A protein surface rich in phenylalanine, leucine and methionine poses a problem of fit: it offers plenty of hydrophobic area to bury, but few charges or polar side chains to hold a partner in register. The site considered here, on a SpoIIAA-like protein from Pseudomonadota, is of this kind, and the starting design is a 65-residue minibinder that lays two helices across it. All structures and effects on binding described here are computed, and none is measured.

The target sequence is: MLAVTKIAPNRVDLTLSGKVDAEEMRKGLDDLISLSEGITGGVMLYRIPDFAMPSFAAIGVEMTRLPALFGLLSCYDRCAVLTDASWLQSAAEMKGSLFGGIDIKAFDLDQEKAAEAWLAEAPASAPA

The starting binder is: QSEKERKLKALAAEFKESVQRMKREFEEKAKNVDDEDSEELKKAFIIAAFKLFQKYARKYRRILQ

Co-folded model of the target and the binder:
């Protein structure tokens, strides 16, 4: 299952749960693209509980959508990734710069409170 | 502005072409992999996709500066 929910005007949450087939990947990614339209300074929480490797077909659908997902770089300042898979944490992390760019930080599944706090510190908040 | 739009459009096209090459490579390799070995191939591909996206995200940022 790949579920996408717009929680607030500038907040979108994703949950990738279990094995995802091609139709689920297509719908979830299309929902993400649609719900992200018009967002600036947004934040994202991406939950990956009980990770299961997607089907070959679902990975293919994801690849087809990657060019469109590239357009989301202008929408979000921070993405918190919740997963216990250390290889996903390492692969997904991307540090932003002081002059902009998305910041992607990984958290263990039991660190949701820390992830929420980090998202609340988005660049509009003054750093210490 | 018109120059930034041209650069961003070209970057998006370059990214799309790079993704299509990666997708073809994945599909070719998937034809020759037993079910038991498919997890390692999928993992490697997922990692490569993140790296490719991050490479182009950095180029995108540079054009906007």
């Amino acid at each position: 299952m790949l579920a996408v929910t717009k929680i607030a005007p500038n907040r979108v949450d994703l949950t990738l749960s279990g094995k995802v087939d091609a139709e689920e990947m297509r719908k979830g990614l299309d929902d993400l693209i649609s719900l992200s339209e018009g967002i600036t300074g947004g934040v994202m929480l991406y939950r990956i509980p009980d990770f299961a490797m997607p089907s070959f077909a679902a990975i293919g659908v994801e690849m087809t959508r990657l060019p469109a997902l590239f357009g989301l770089l202008s929408c979000y300042d921070r993405c918190a990734v919740l997963t216990d898979a250390s290889w996903l944490q390492s692969a997904a992390e991307m540090k932003g710069s002081l002059f902009g760019g998305i910041d992607i930080k990984a958290f263990d599944l039991d660190q949701e409170k820390a992830a929420e706090a980090w998202l609340a510190e988005a660049p509009a908040s003054a750093p210490a | 502005q018109s120059e930034k739009e041209r650069k961003l459009k070209a970057l998006a096209a370059e990214f799309k072409e790079s993704v299509q090459r990666m997708k073809r490579e994945f599909e070719e390799k998937a034809k020759n992999v037993d079910d038991e070995d498919s997890e390692e191939l999928k993992k490697a591909f997922i990692i490569a996709a993140f790296k490719l996206f991050q490479k182009y995200a950095r180029k995108y940022r540079r054009i906007l500066q």

Binder helix 1 runs along the target from F56 through M63 to F70. Helix 2 returns beside it and also reaches target W87, A91 and the loop around G100. Each trial modifies the current lead, the best design so far, and is judged against it.

Trial 1 makes the change A30I, which comes out about level with the starting design in the prediction. Alanine at this helix 1 position already rests against target F56, and isoleucine does the same. The extra hydrophobic bulk appears to be tolerated without adding much, and the change is not kept.

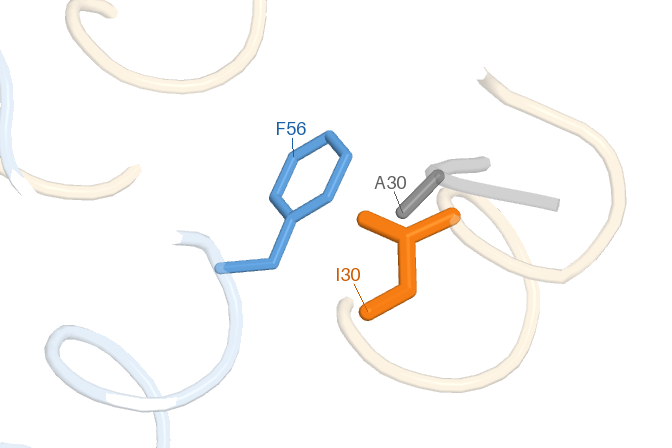
The binder change A30I beside target F56, with the old side chain gray, the new one orange and the target residue blue. Dashes in these pictures mark polar contacts in a single prediction; the text follows the consensus of the predictions, so the two can differ.

Trial 2, K16L+Q54I+R61K, comes out behind in the prediction. Binder Q54 packs against target M94 and hydrogen-bonds to the backbone of A91 and E93, whereas I54 finds no lasting partner. Binder L16 only grazes target P67, and K61 loses the hydrogen bond that arginine makes to the target G100 backbone. All three positions give up contact, so any of them could be responsible.

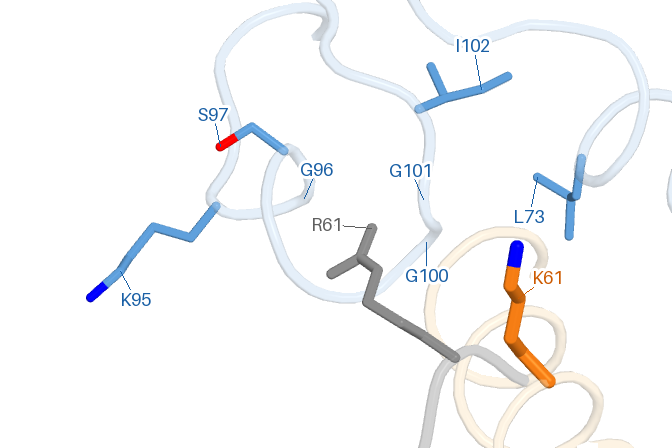
R61K on the binder, near target L73, G100 and G101.

In trial 3, K16M+K23Y+Y60T is expected to hurt badly. The variant cannot be placed reliably on the target, so only the old contacts offer clues: binder K16 lies on target P67, binder K23 on target G60 and M63, and binder Y60 on target F70 and L73. Threonine may be too short for the latter pair, or a ring may fit poorly at position 23.

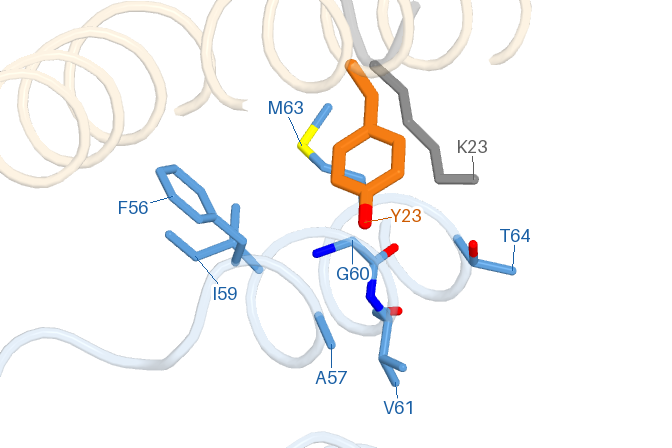
Binder K23Y near target G60, M63 and T64, with the variant laid onto the earlier design's pose.

Trial 4 tests L11F alone, and the prediction puts it behind. Both side chains reach from helix 1 to target F70, but with phenylalanine the contacts shift elsewhere. Binder F53 gains target L66 and L69, while binder K16 leaves target P67 and binder Q54 loses its hydrogen bond to target A91. The larger ring may nudge the helices into a less favorable fit.

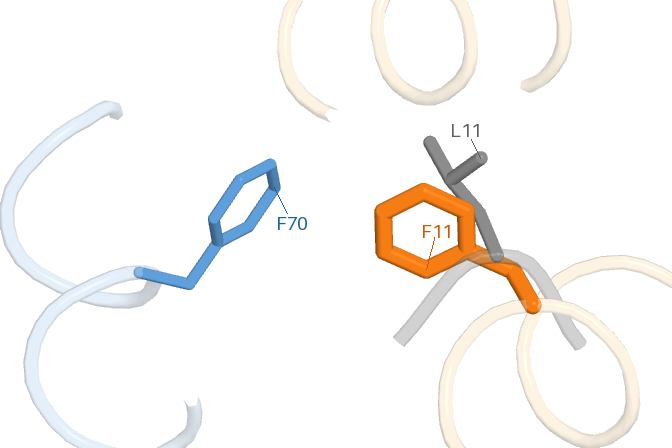
The binder change L11F next to target F70.

Trial 5 introduces E39P+F53D and falls far behind in the prediction, with no dependable model of the complex. In the current lead, binder E39 touches target M53, and binder F53 sits against target F70 and L73. Burying a carboxylate among these hydrocarbons is likely to be costly, and proline may disturb helix 2, though the two effects cannot be separated.

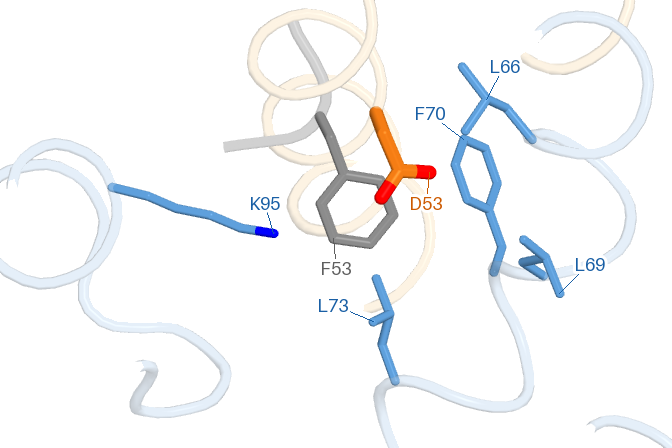
Binder F53D among target L66, L69, F70 and L73.

With F50I+Q54F+Y60R, trial 6 comes out ahead in the prediction. On helix 2, I50 keeps contact with target A91, and F54 trades glutamine's backbone hydrogen bonds for packing against target I104. Binder R60 still covers target F70 and L73 and adds a hydrogen bond to the G100 backbone. Arginine plausibly suits this spot because its long stem can pack while its tip reaches a carbonyl. The credit belongs to the group, and all three changes enter the current lead.

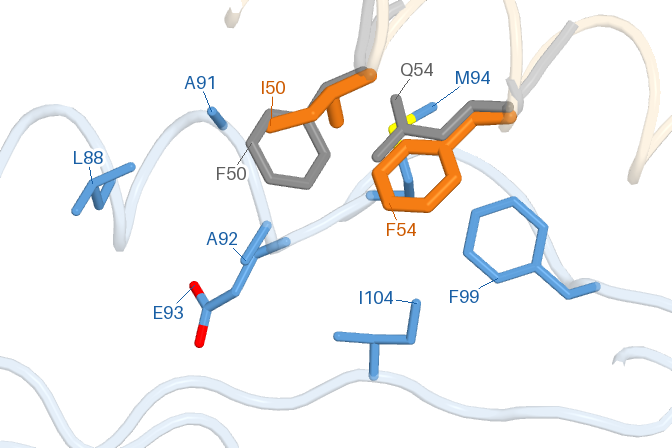
Binder Q54F and F50I, with target A91, M94, F99 and I104.

Trial 7, D34I+L41R+L64Y, is expected to hurt severely, and its position on the target is uncertain. Beforehand, binder D34 only brushes the target and L64 has no regular contact, but binder L41 packs against target F56. Putting a charge into that hydrophobic contact is the likeliest cause, although it is not tested alone.

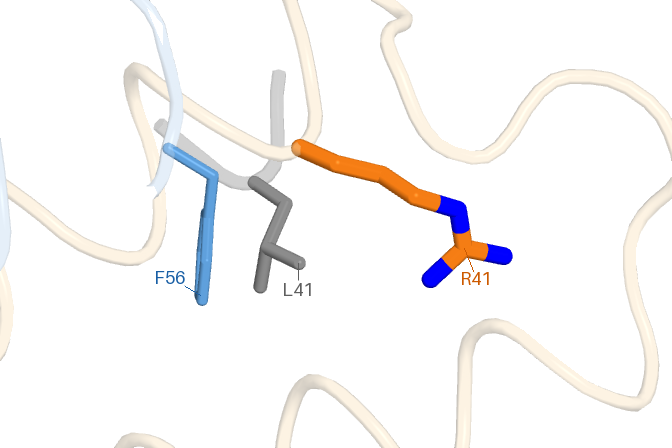
L41R on the binder, beside target F56.

Trial 8 pairs I46F+F54S, which the prediction places far behind. Binder F46 retains isoleucine's contacts with target I59 and W87 and spreads to M53 and P54. Binder S54 lies by target L98 and F99 but no longer reaches I104. Losing the ring at 54 may leave hydrophobic surface poorly covered, and adding one at 46 may cause crowding.

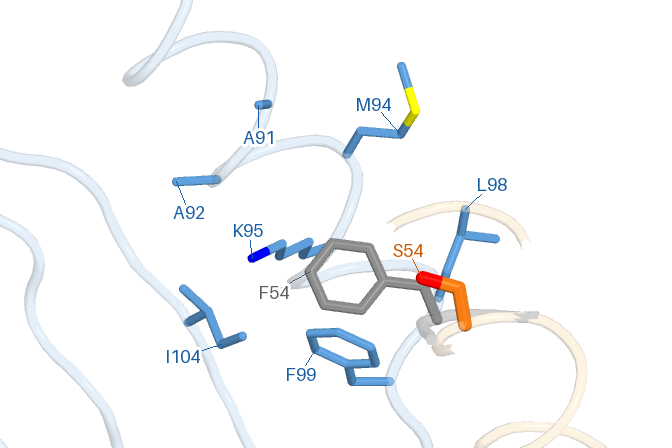
Binder F54S, with target M94, L98, F99 and I104.

In trial 9, K42Q+F45Y comes out far behind in the prediction. Binder Q42 keeps the hydrogen bond to the target P54 backbone and removes a positive charge near target K19, but gives up packing against target S55 and I59. Binder Y45 engages target F56, I59 and M63, while helix 1 loses contacts with target I59, M63 and L66. Lysine's packing may be worth more than its repulsion costs, but this pair cannot establish that.

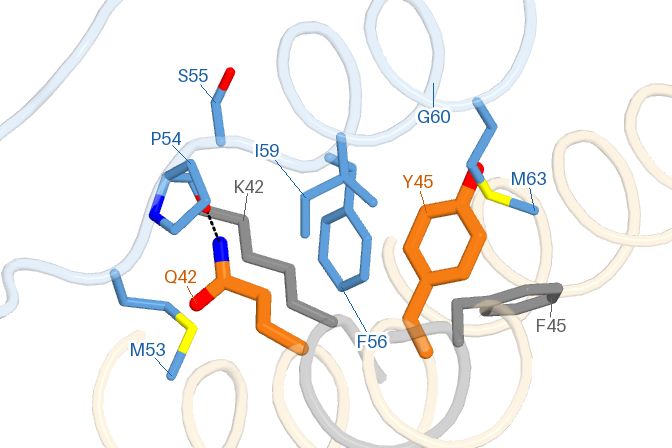
Binder K42Q and F45Y, facing target M53, P54, F56, I59 and M63.

Trial 10 applies F53Y+A57G+R58A and is expected to hurt. Binder Y53 keeps the ring's contacts and adds a hydrogen bond to the target L69 backbone, and binder A58 still touches target F99. Nearby, binder R60 exchanges packing against target L73 for a hydrogen bond to S74. These contacts do not readily explain the loss; glycine's tendency to weaken a helix is one possibility.

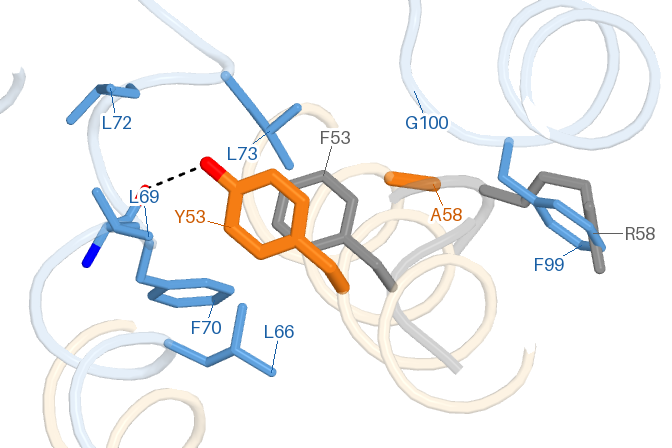
Binder F53Y and R58A, with target L69, F70, L73 and F99.

Trial 11, the single change S38G, comes out ahead in the prediction and is carried forward. Serine near the start of helix 2 packs against target F56, whereas glycine hardly meets it. No new contact accounts for the gain. Removing the side chain may give the target ring more room or let the nearby binder turn relax.

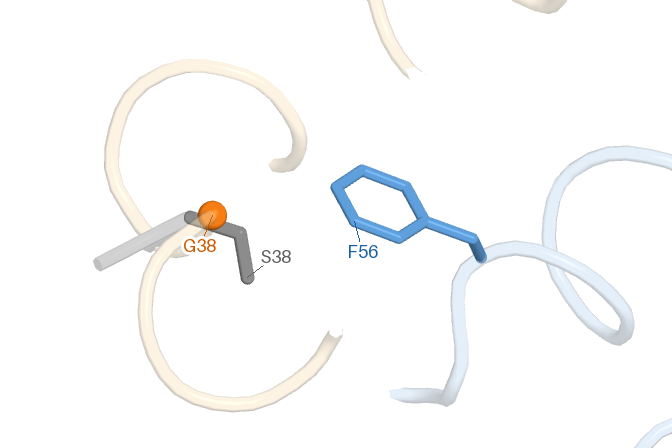
The binder change S38G next to target F56.

For trial 12, D35E+K42S+K51R, the prediction is far behind the current lead. Binder D35 forms a salt bridge with target K19 and a hydrogen bond to the F56 backbone, and the longer E35 keeps neither. Binder S42 retains only target M53 from lysine's broad set of partners, while binder R51 stays on target M94. The losses at 35 and 42 are the probable causes, suggesting that reach matters here as well as charge.

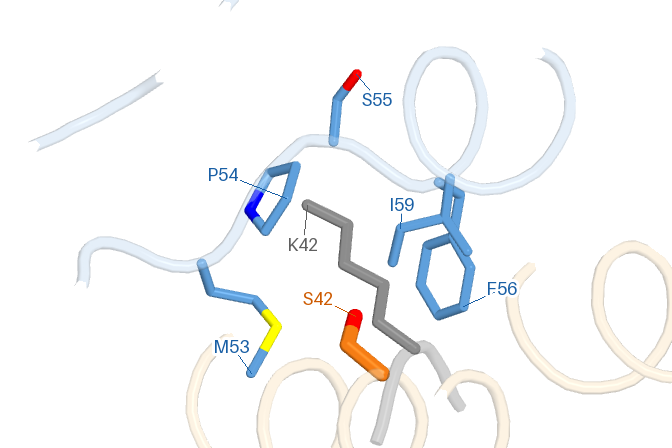
Binder K42S, with target M53, P54, S55, F56 and I59.

Trial 13 combines A12V+A30K+V33R and leaves the prediction essentially unchanged, so the current lead stands. Binder V12 makes fuller contact with target F70, and binder K30 and R33 both still lie against target F56. These positions seem peripheral enough for long side chains to touch the ring while keeping their charges in water.

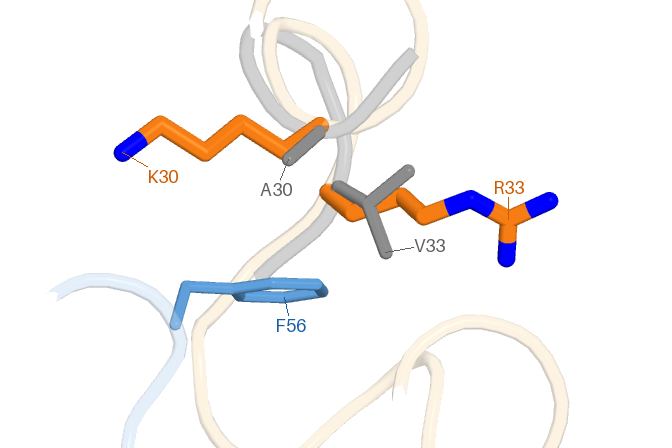
Binder A30K and V33R around target F56.

In trial 14, K23T is expected to hurt. The binder's lysine packs against target G60 and M63, whereas threonine only skims the surface. The binder shifts, with its F15 leaving target L66 and F70 and its K16 leaving target P67. Lysine's long, flexible stem apparently helps keep helix 1 in register, as a short branched side chain cannot.

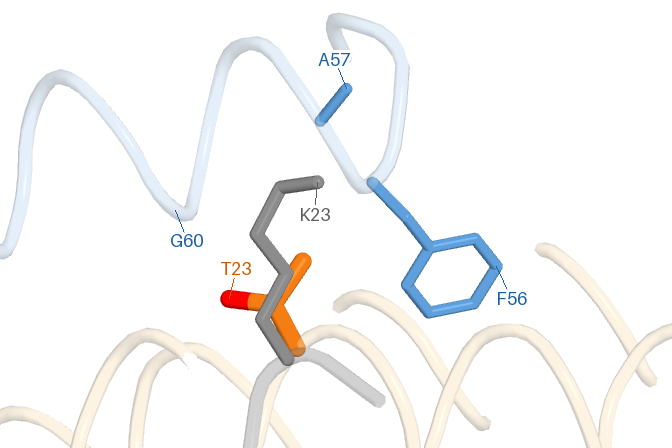
Binder K23T near target F56, A57 and G60, with the old binder laid onto the new pose.

Trial 15, D34K+F45Y, is expected to help and becomes the current lead. Binder loop position 34 remains at the fringe of target F56, and binder Y45 rests on target M63 as phenylalanine does, so the contacts leave the gain unexplained. The result does show that Y45 can be accommodated, which points toward K42Q as the liability in trial 9, although the backgrounds differ.

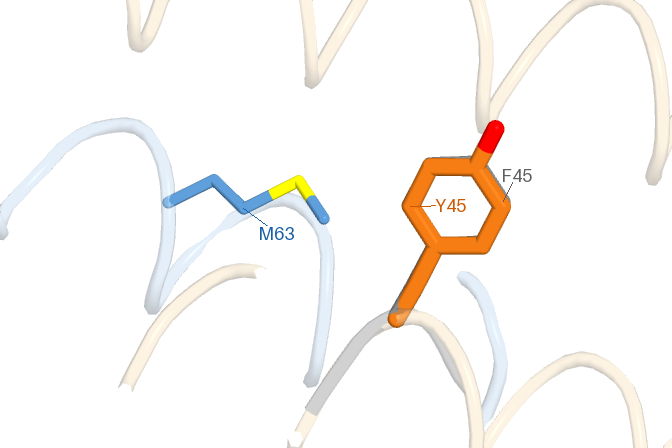
F45Y on the binder, against target M63.

Trial 16 makes the change A57Y, and the variant lands far behind in the prediction. Alanine on helix 2 scarcely reaches target F70 and L73. Tyrosine packs against both, but binder R60 loses target L73 and binder K51 loses target M94. The ring probably takes up space that neighboring side chains need.

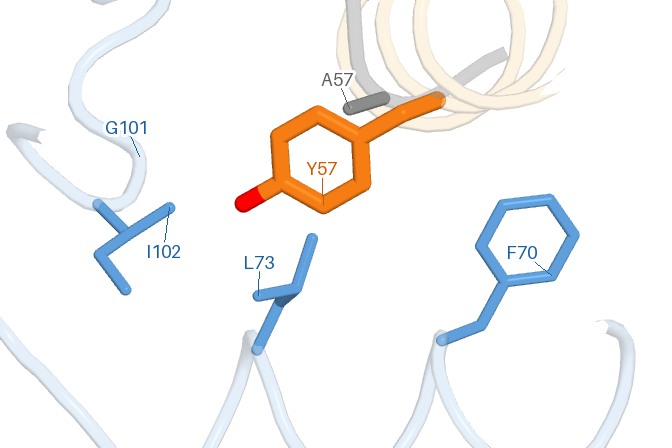
Binder A57Y, with target F70, L73, G101 and I102.

The best design overall is that of trial 15. It carries D34K+S38G+F45Y+F50I+Q54F+Y60R, comes out far ahead of the starting design in the prediction, and has a confidently modelled interface.

Its sequence is: QSEKERKLKALAAEFKESVQRMKREFEEKAKNVKDEDGEELKKAYIIAAIKLFFKYARKRRRILQ

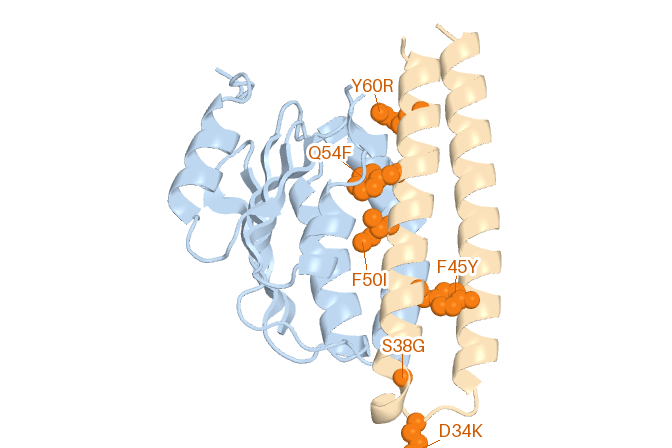
The final complex, with the target pale blue, the binder pale orange and the side chains that differ from the start as orange spheres.

Against this target, the predictions favor a continuous hydrophobic face with closely matched side-chain sizes. Binder F15, V19, M22, F26, L41 and Y45 cover the target from F56 to F70, while binder I46, I47 and I50 meet target W87, A91 and M94. Phenylalanine is favored at binder 53, against target L69, F70 and L73, and at binder 54, where it reaches target I104. Around this core, the preferred binder residues combine polarity with suitable reach: aspartate at 35 for target K19 and the F56 backbone, lysines at 23 and 42 whose stems pack, and arginines at 60 and 61 beside target F70 and the G100 loop.

The predictions also favor leaving room, with glycine at binder 38, alanine over tyrosine at 57, and leucine over phenylalanine at 11. They argue against threonine at binder 23 and, on the weaker evidence of combined changes, against charges at 41 or 53, shorter side chains at 42 or 54, and a longer one at 35.